The starting design is a nanobody (VHH) modelled against a DUF6440 domain-containing protein from Bacillota. All the structures here are computed, and every change in binding is a prediction, not a measurement.

Target sequence: MFKKDSDKNKDSKKRFEEIHSENGVANGNRIIVDNETGVHYLFSWSGYSGGITPLLDKDGKPTIKPINE

Starting design: QVQLQESGGGLVQAGGSLRLSCTVSGRTSSIYALGWFRQAAGKGREFVAAMYWSTGSAYHTDSVKGRFTISKDSAKNTMYLQMNSLKPEDTAVYYCAHPKSYSITTRPEDYDNWGQGTQVTVSS

Here is the predicted structure of the unmutated complex.
Amino acid sequence: MFKKDSDKNKDSKKRFEEIHSENGVANGNRIIVDNETGVHYLFSWSGYSGGITPLLDKDGKPTIKPINE
Amino acid sequence: QVQLQESGGGLVQAGGSLRLSCTVSGRTSSIYALGWFRQAAGKGREFVAAMYWSTGSAYHTDSVKGRFTISKDSAKNTMYLQMNSLKPEDTAVYYCAHPKSYSITTRPEDYDNWGQGTQVTVSS
Repeated sequence: MFKKDSDKNKDSKKRFEEIHSENGVANGNRIIVDNETGVHYLFSWSGYSGGITPLLDKDGKPTIKPINE
Repeated sequence: QVQLQESGGGLVQAGGSLRLSCTVSGRTSSIYALGWFRQAAGKGREFVAAMYWSTGSAYHTDSVKGRFTISKDSAKNTMYLQMNSLKPEDTAVYYCAHPKSYSITTRPEDYDNWGQGTQVTVSS
């Protein structure tokens, strides 16, 4: 194994990672994290329409994960 | 609401290993991420590691990086913490926790479901 994968560092290779999805028949929500900034995004779609926004917490601030040094 | 139960704690000599388990029950379809925290006597809860449940992607605090490995078995609804090269400063009650949101985060106040804890004692 060329990469010394502690599973804790594997995600550094993939900048945008989908960590959650919810799908209806013709709609859905996805949570995507930017592994460079730690910022989570909500992508919401219905039919052919969709939008993306930073995922905000209850205080209106972006939800941010910690980033490896 | 999910229910969390830790196990696998114990007494071990410095340099030794332990594997902690966190079994999840209840509304397991609402698991987005799980984390490990620890609390030494007289101190607050300190972040150890966390993972996104769907992908298994993880983050470890610097003081355990390279020694501790978080993992999961989705079929058993169980998260693990493999603890190698243990040091006396790793002595604490270890808790698993579920965050209030979709994010892994290092702040205890961002978590709203906690296990009962399992004691890890590392003797010199």

Numbering runs sequentially along each chain, not by an antibody scheme. The nanobody sits across the target's β-strands and a neighboring loop. In CDR2, Tyr52 lies against the target's Ile19, Val33, His40 and Lys65 and hydrogen bonds to His40. Binder Ser54 bonds to the backbone of target Ile19, while binder Thr55 and Ser57 bond to target Glu17. Tyr32 of CDR1 and Tyr102 of CDR3 both rest on target His20, and Tyr102 also reaches target Ile31, Leu55 and Glu22. Binder Tyr59, Ile104 and Thr106 cover the target's loop from Lys65 to Asn68.

## Trial 1: Y52Q and I104A

With Y52Q and I104A in place, the binder is predicted to bind the target less readily. The model finds no convincing pose, so there are no new contacts to inspect. Glutamine can hydrogen bond but lacks the broad ring that binder Tyr52 lays against target Ile19 and Val33, and alanine shortens the side chain resting on target Lys65. This trial cannot separate the two effects, and neither substitution is kept.

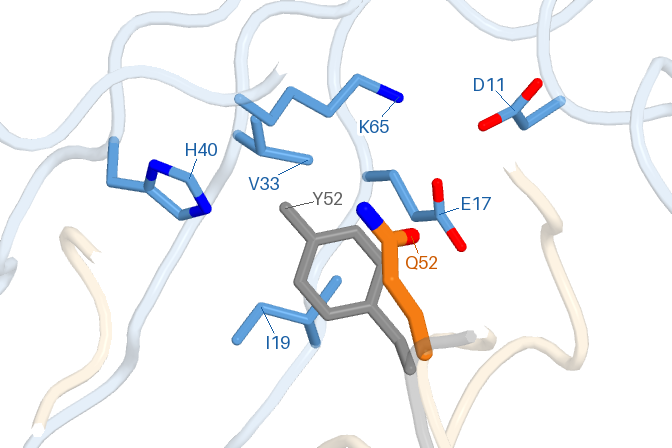
Y52Q, laid onto the earlier pose near target Ile19, Val33, His40 and Lys65, with the old side chain gray, the new one orange and target residues blue. Throughout, dashed lines are the polar contacts of just the one model drawn; a bond that most other predictions lack is treated as absent in the text.

## Trial 2: S103T and T105A

According to the structural model, S103T with T105A leaves binding essentially unaffected. In CDR3, Ser103 only grazes the target, whereas Thr103 hydrogen bonds to target His40 and leans on Thr63. Binder Ala105 gives up the threonine's faint contact with target Pro66. The pose shifts too, moving binder Ile104 from target Lys65 to Pro66. It looks like an even exchange, and the starting design stays.

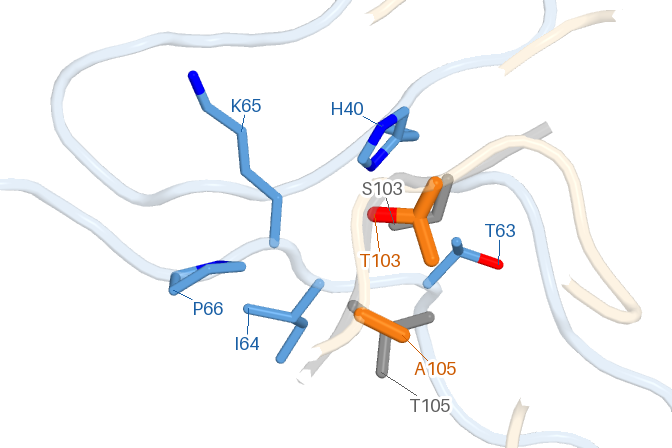
S103T and T105A beside target His40, Thr63, Lys65 and Pro66.

## Trial 3: S54D and S57T

S54D and S57T probably leave the binder holding the target less tightly, by the model's prediction. The variant has no reliable pose. Both CDR2 serines were hydrogen bonding to a target strand, Ser54 to the Ile19 backbone and Ser57 to Glu17. Aspartate brings negative charge toward an already acidic stretch, and threonine's methyl group could crowd the bond to target Glu17. Either might be responsible, and both are dropped.

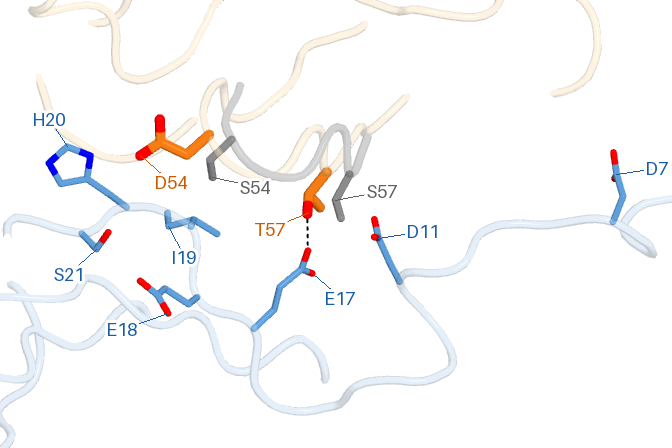
S54D and S57T near target Glu17, Glu18 and Ile19.

## Trial 4: Y32I and A58F

Consider Y32I with A58F, which barely moves predicted binding. Binder Ile32 rests on target His20 as the tyrosine did, suggesting that this contact does not demand an aromatic ring. Binder position 58 makes no lasting contact as either alanine or phenylalanine, so the added bulk appears to go unused. The starting design remains the best design so far.

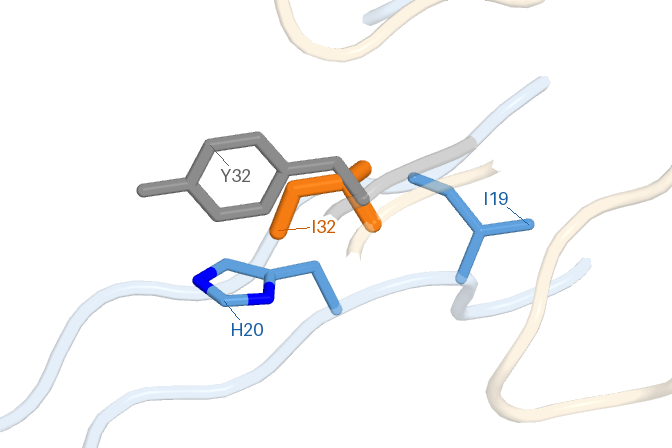
Y32I next to target Ile19 and His20.

## Trial 5: Y52W

For Y52W, the computed verdict on binding is unfavorable. This substitution alone is enough to cost the model a dependable pose. Tryptophan is still aromatic, but it is wider than tyrosine and carries its hydrogen bond donor elsewhere. I would infer that the site among target Ile19, Val33, His40 and Lys65 is particular about shape and polar geometry. Binder Tyr52 stays.

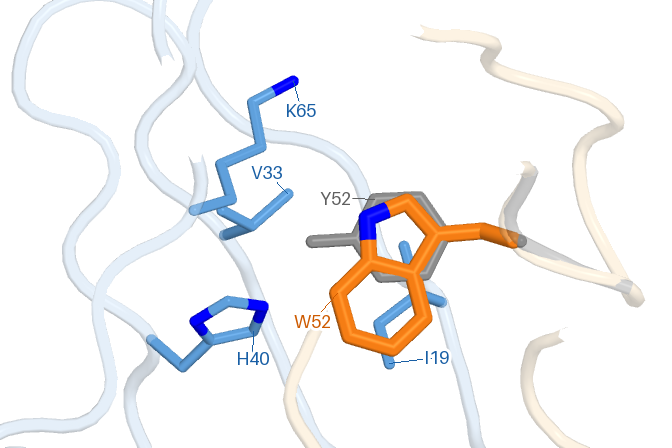
Y52W, superimposed on the earlier pose among target Ile19, Val33, His40 and Lys65.

## Trial 6: A33I, S54Q and Y102F

A33I, S54Q and Y102F together make a stronger binder in the prediction. The longer Gln54 trades serine's bond to the target Ile19 backbone for one to the Ser21 backbone, and it also lies against target His20. Binder Phe102 keeps the ring contacts with target His20, Ile31 and Leu55 but has no hydroxyl for Glu22. Binder Ile33, like the alanine, has no consistent partner on the target.

Elsewhere, hydrogen bonds form from binder Ser57 to target Lys13, binder Asp62 to target Asn68, and binder Ser103 to the target Ile64 backbone. Binder Thr55 lets go of target Glu17, and binder Ile104 of target Lys65. No single substitution can take the credit, and all three go forward in the best design so far.

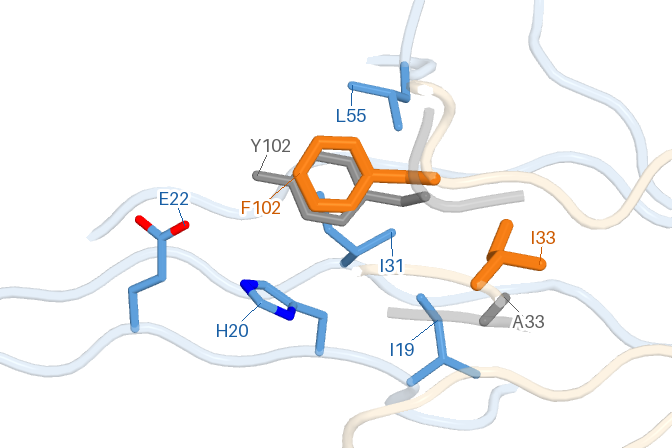
Y102F and A33I, with target His20, Glu22, Ile31 and Leu55.

## Trial 7: Y32F, Q54S and S103T

Given Y32F, Q54S and S103T, the binder is expected to bind less readily. Binder Phe32 still sits on target His20. Ser54 returns to the target Ile19 backbone, surrendering glutamine's contacts with His20 and Ser21. Binder Thr103 engages target His40 and Thr63 in place of the serine's backbone bonds to Ile64 and Lys65. Binder Thr55 regains target Glu17, but the bonds to target Lys13 and Asn68 go, as does binder Thr106's contact with target Pro66. That is consistent with Gln54 being useful, without isolating it. None of these substitutions is kept.

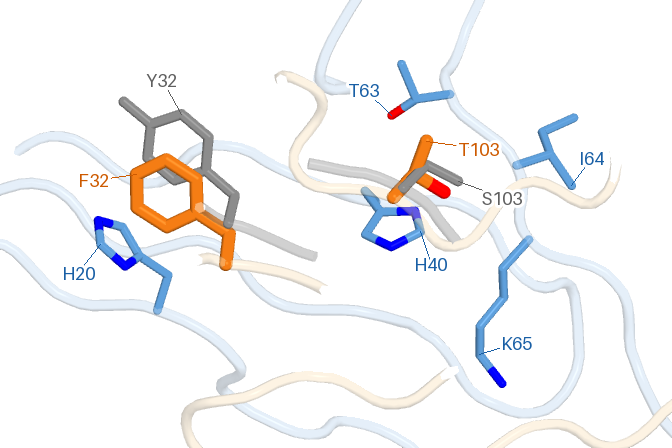
S103T and Y32F, with target His20, His40, Thr63, Ile64 and Lys65.

## Trial 8: Q54L and F102T

In the structural model, Q54L with F102T sharply decreases binding. No trustworthy pose emerges. Leucine cannot make glutamine's hydrogen bond to the target Ser21 backbone, and threonine is probably too small to span target His20, Ile31 and Leu55 as the ring did. Both substitutions disturb the binder's hold around target His20, so I cannot divide the blame, and both are discarded.

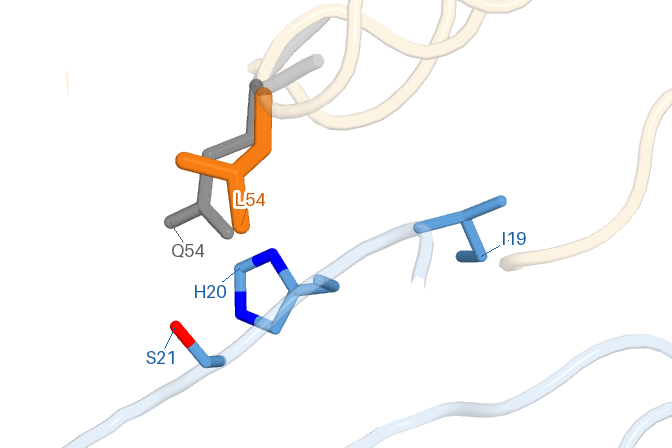
Q54L, overlaid on the earlier pose beside target Ile19, His20 and Ser21.

## Trial 9: A58G and Y59F

A58G and Y59F probably tighten binding, going by the prediction. Binder Ala58 only brushed target Lys13, whereas Gly58 hydrogen bonds to it through the backbone, perhaps helped by glycine's flexibility. Binder Phe59 covers target Pro66, Ile67 and Asn68 just as tyrosine did, so the hydroxyl seems dispensable. The new bond is the visible difference, though either substitution could contribute. Both join the best design so far.

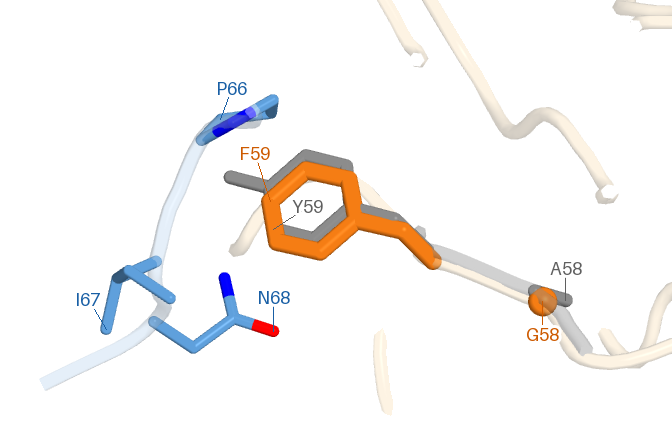
Y59F and A58G, with target Pro66, Ile67 and Asn68.

## Trial 10: Y52I, S57L and F102Y

Now take Y52I, S57L and F102Y, which severely impair predicted binding. The model cannot place this variant with confidence. Binder Ile52 lacks both the ring and the hydroxyl that met target His40, and binder Leu57 cannot reproduce serine's hydrogen bonds to target Lys13 and Glu17. Tyr102 was compatible with the starting pose, so I suspect the CDR2 substitutions. The set is not carried forward.

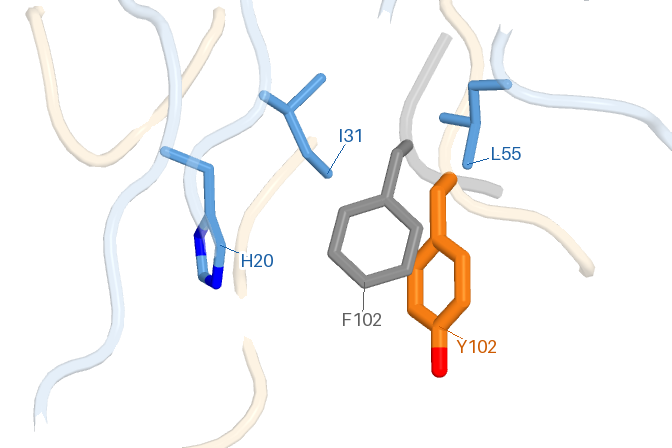
F102Y, laid onto the earlier pose near target His20, Ile31 and Leu55.

## Trial 11: Y52R and I104L

Looking at Y52R with I104L, the predicted effect on binding is strongly unfavorable. Again there is no settled pose. Arginine puts a flexible, positively charged side chain where tyrosine lay against target Ile19, His40 and Lys65, and the lysine may repel it. Leucine is a milder change to the binder's contact with target Pro66, but its share is unknown. Neither is retained.

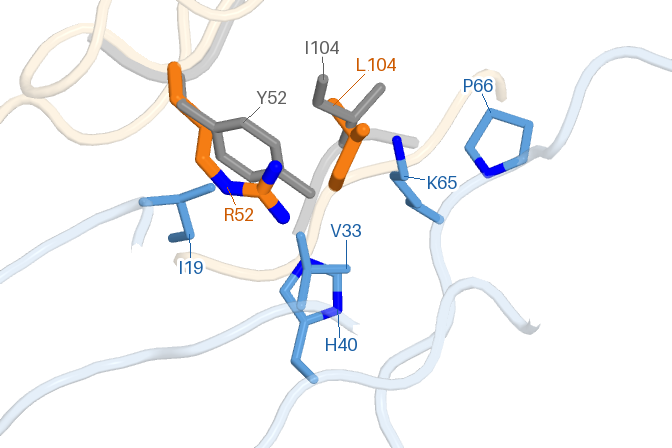
Y52R and I104L, superimposed on the earlier pose around target Ile19, His40, Lys65 and Pro66.

## Trial 12: F59T

F59T leaves a much weaker binder, as computed. Binder Phe59 lay along target Pro66, Ile67 and Asn68, while threonine only skims Pro66 and Asn68. Aromatic faces pack well against proline, and a short, branched side chain presumably cannot cover this loop in the same way. Phe59 stays.

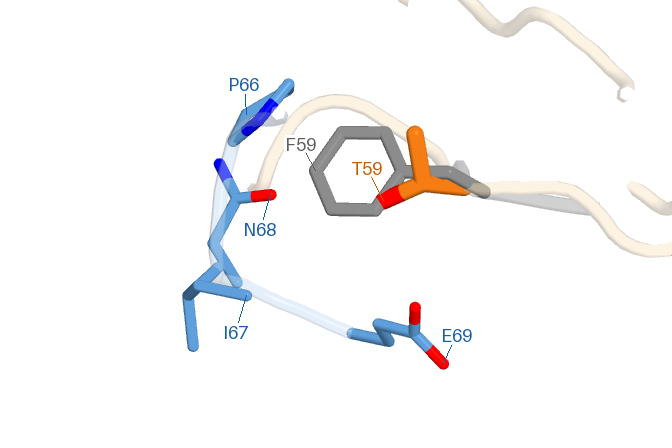
F59T beside target Pro66, Ile67 and Asn68.

## Trial 13: Y52H

Carrying Y52H, the binder is predicted to bind far less readily. The model offers no credible pose. Histidine has a ring and can hydrogen bond, but it is shorter and more polar than tyrosine, and may be unable to cover target Ile19 while reaching His40. With the tryptophan result, this argues that aromatic character alone is not enough at binder position 52. The tyrosine is retained.

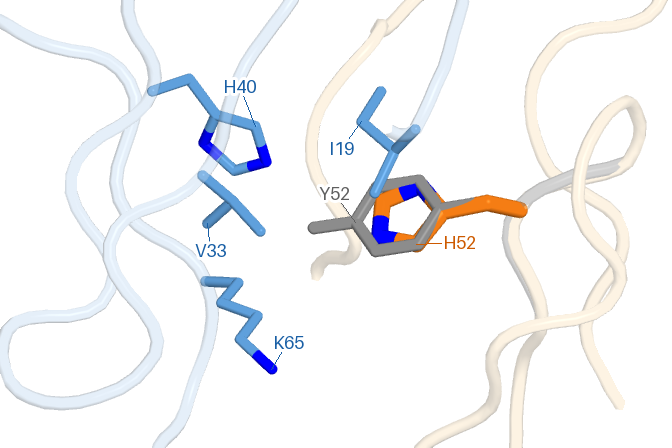
Y52H, overlaid on the earlier pose among target Ile19, Val33, His40 and Lys65.

## Trial 14: F59A

According to the model, F59A greatly decreases binding. Binder Ala59 touches target Lys65 and Pro66 but no longer reaches Ile67 or Asn68. The losses spread: binder Gly58 releases target Lys13, binder Phe102 leaves target Leu55, and binder Ile104 leaves target Pro66. New packing of binder Ser103 on target His40 and Thr63 evidently does not compensate. The ring at binder position 59 seems to steady the wider interface, and it stays.

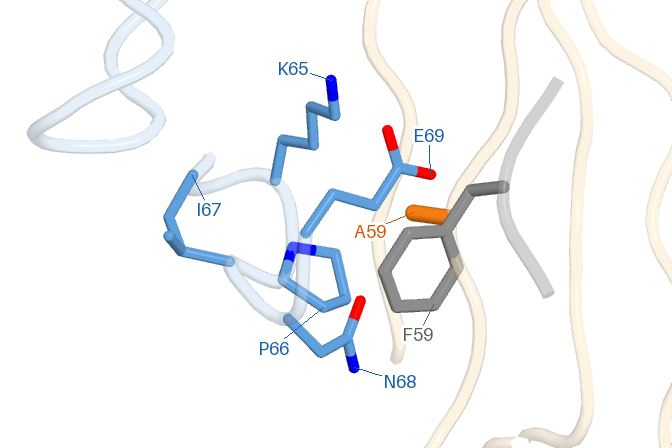
F59A against the target loop from Lys65 to Glu69.

## Trial 15: I104A

I104A probably leaves the binder gripping the target more tightly, the model suggests. Binder Ile104 rested on target Pro66, and the alanine sits against Lys65 instead. Binder Tyr32 gains a hydrogen bond to target Glu22 and packs on Ile31. Binder Phe59 picks up target Lys65 while leaving Ile67 and Asn68, and binder Ser57 loses its bond to target Lys13. Removing bulk may let the binder settle differently, although the contacts alone do not explain the gain. In hindsight, Y52Q is the likelier culprit in trial 1. Ala104 enters the best design so far.

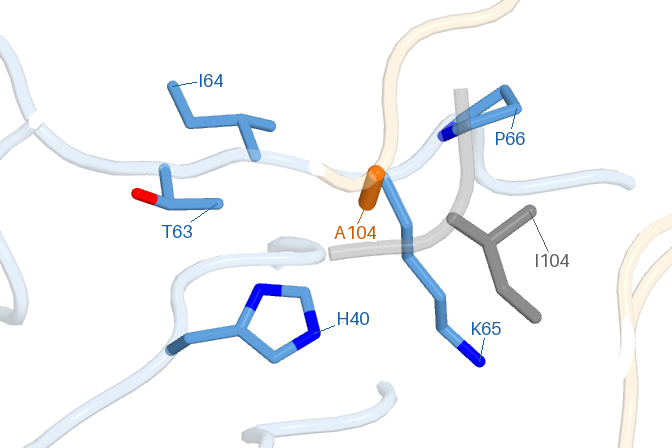
I104A near target Ile64, Lys65 and Pro66.

## Trial 16: F102Y

F102Y deserves a look on its own, and it improves predicted binding. In the Ala104 design, binder Phe102 lies against target His40, Leu55 and Thr63. Tyrosine moves back onto target His20 and Ile31 and hydrogen bonds to Glu22, taking that partner over from binder Tyr32. Packing of binder Tyr32 on target Ile19 and binder His60 on target Asn68 appears, along with a bond from binder Thr105 to the target Ile64 backbone. Binder Asp62 loses its bond to target Asn68.

The hydroxyl plausibly anchors the ring, which suggests that the gain in trial 6 came from the other substitutions or depended on that design's context. Tyr102 is kept.

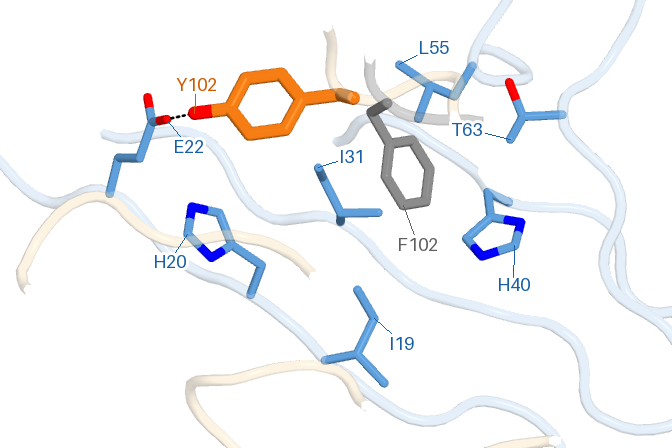
F102Y among target His20, Glu22, Ile31, His40, Leu55 and Thr63.

## The overall best design

The design from trial 16 is the overall best, with a confidently modelled interface and far better predicted binding than the start. It carries A33I, S54Q, A58G, Y59F and I104A, with position 102 back at tyrosine.

Final design: QVQLQESGGGLVQAGGSLRLSCTVSGRTSSIYILGWFRQAAGKGREFVAAMYWQTGSGFHTDSVKGRFTISKDSAKNTMYLQMNSLKPEDTAVYYCAHPKSYSATTRPEDYDNWGQGTQVTVSS

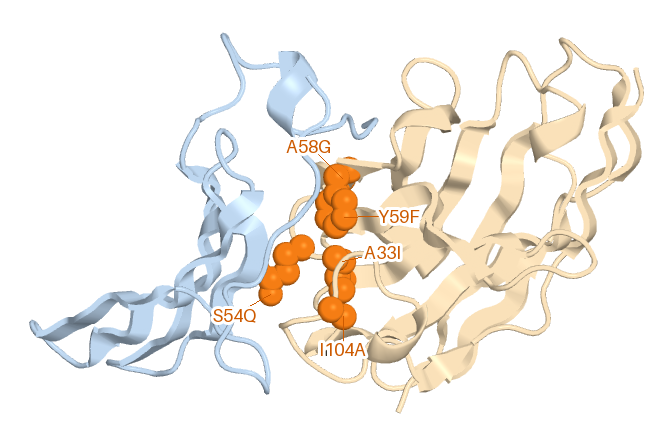
The whole final complex, with the target pale blue, the binder pale orange and side chains that differ from the start as orange spheres.

## What this target wants

The predictions favor a framework of aromatic contacts. Binder position 52 wants tyrosine specifically, packing on target Ile19 and bonding to His40, and every variant that replaced it lost its pose. Position 59 wants a ring over target Pro66, with or without a hydroxyl. Position 102 does best in the final setting as tyrosine, covering target His20 and Ile31 and bonding to Glu22, while Tyr32 adds less demanding packing on target His20.

Around these, the models favor a small binder residue at 104 and, less certainly because they were never changed alone, glutamine at 54 for target His20 and the Ser21 backbone, serine at 57 for target Glu17, and glycine at 58. They argue against replacing binder Tyr52 or shrinking position 59 and, more tentatively, against shrinking position 102, putting an acid at 54, or swapping the hydrogen bonding side chains at 54 and 57 for hydrophobic ones.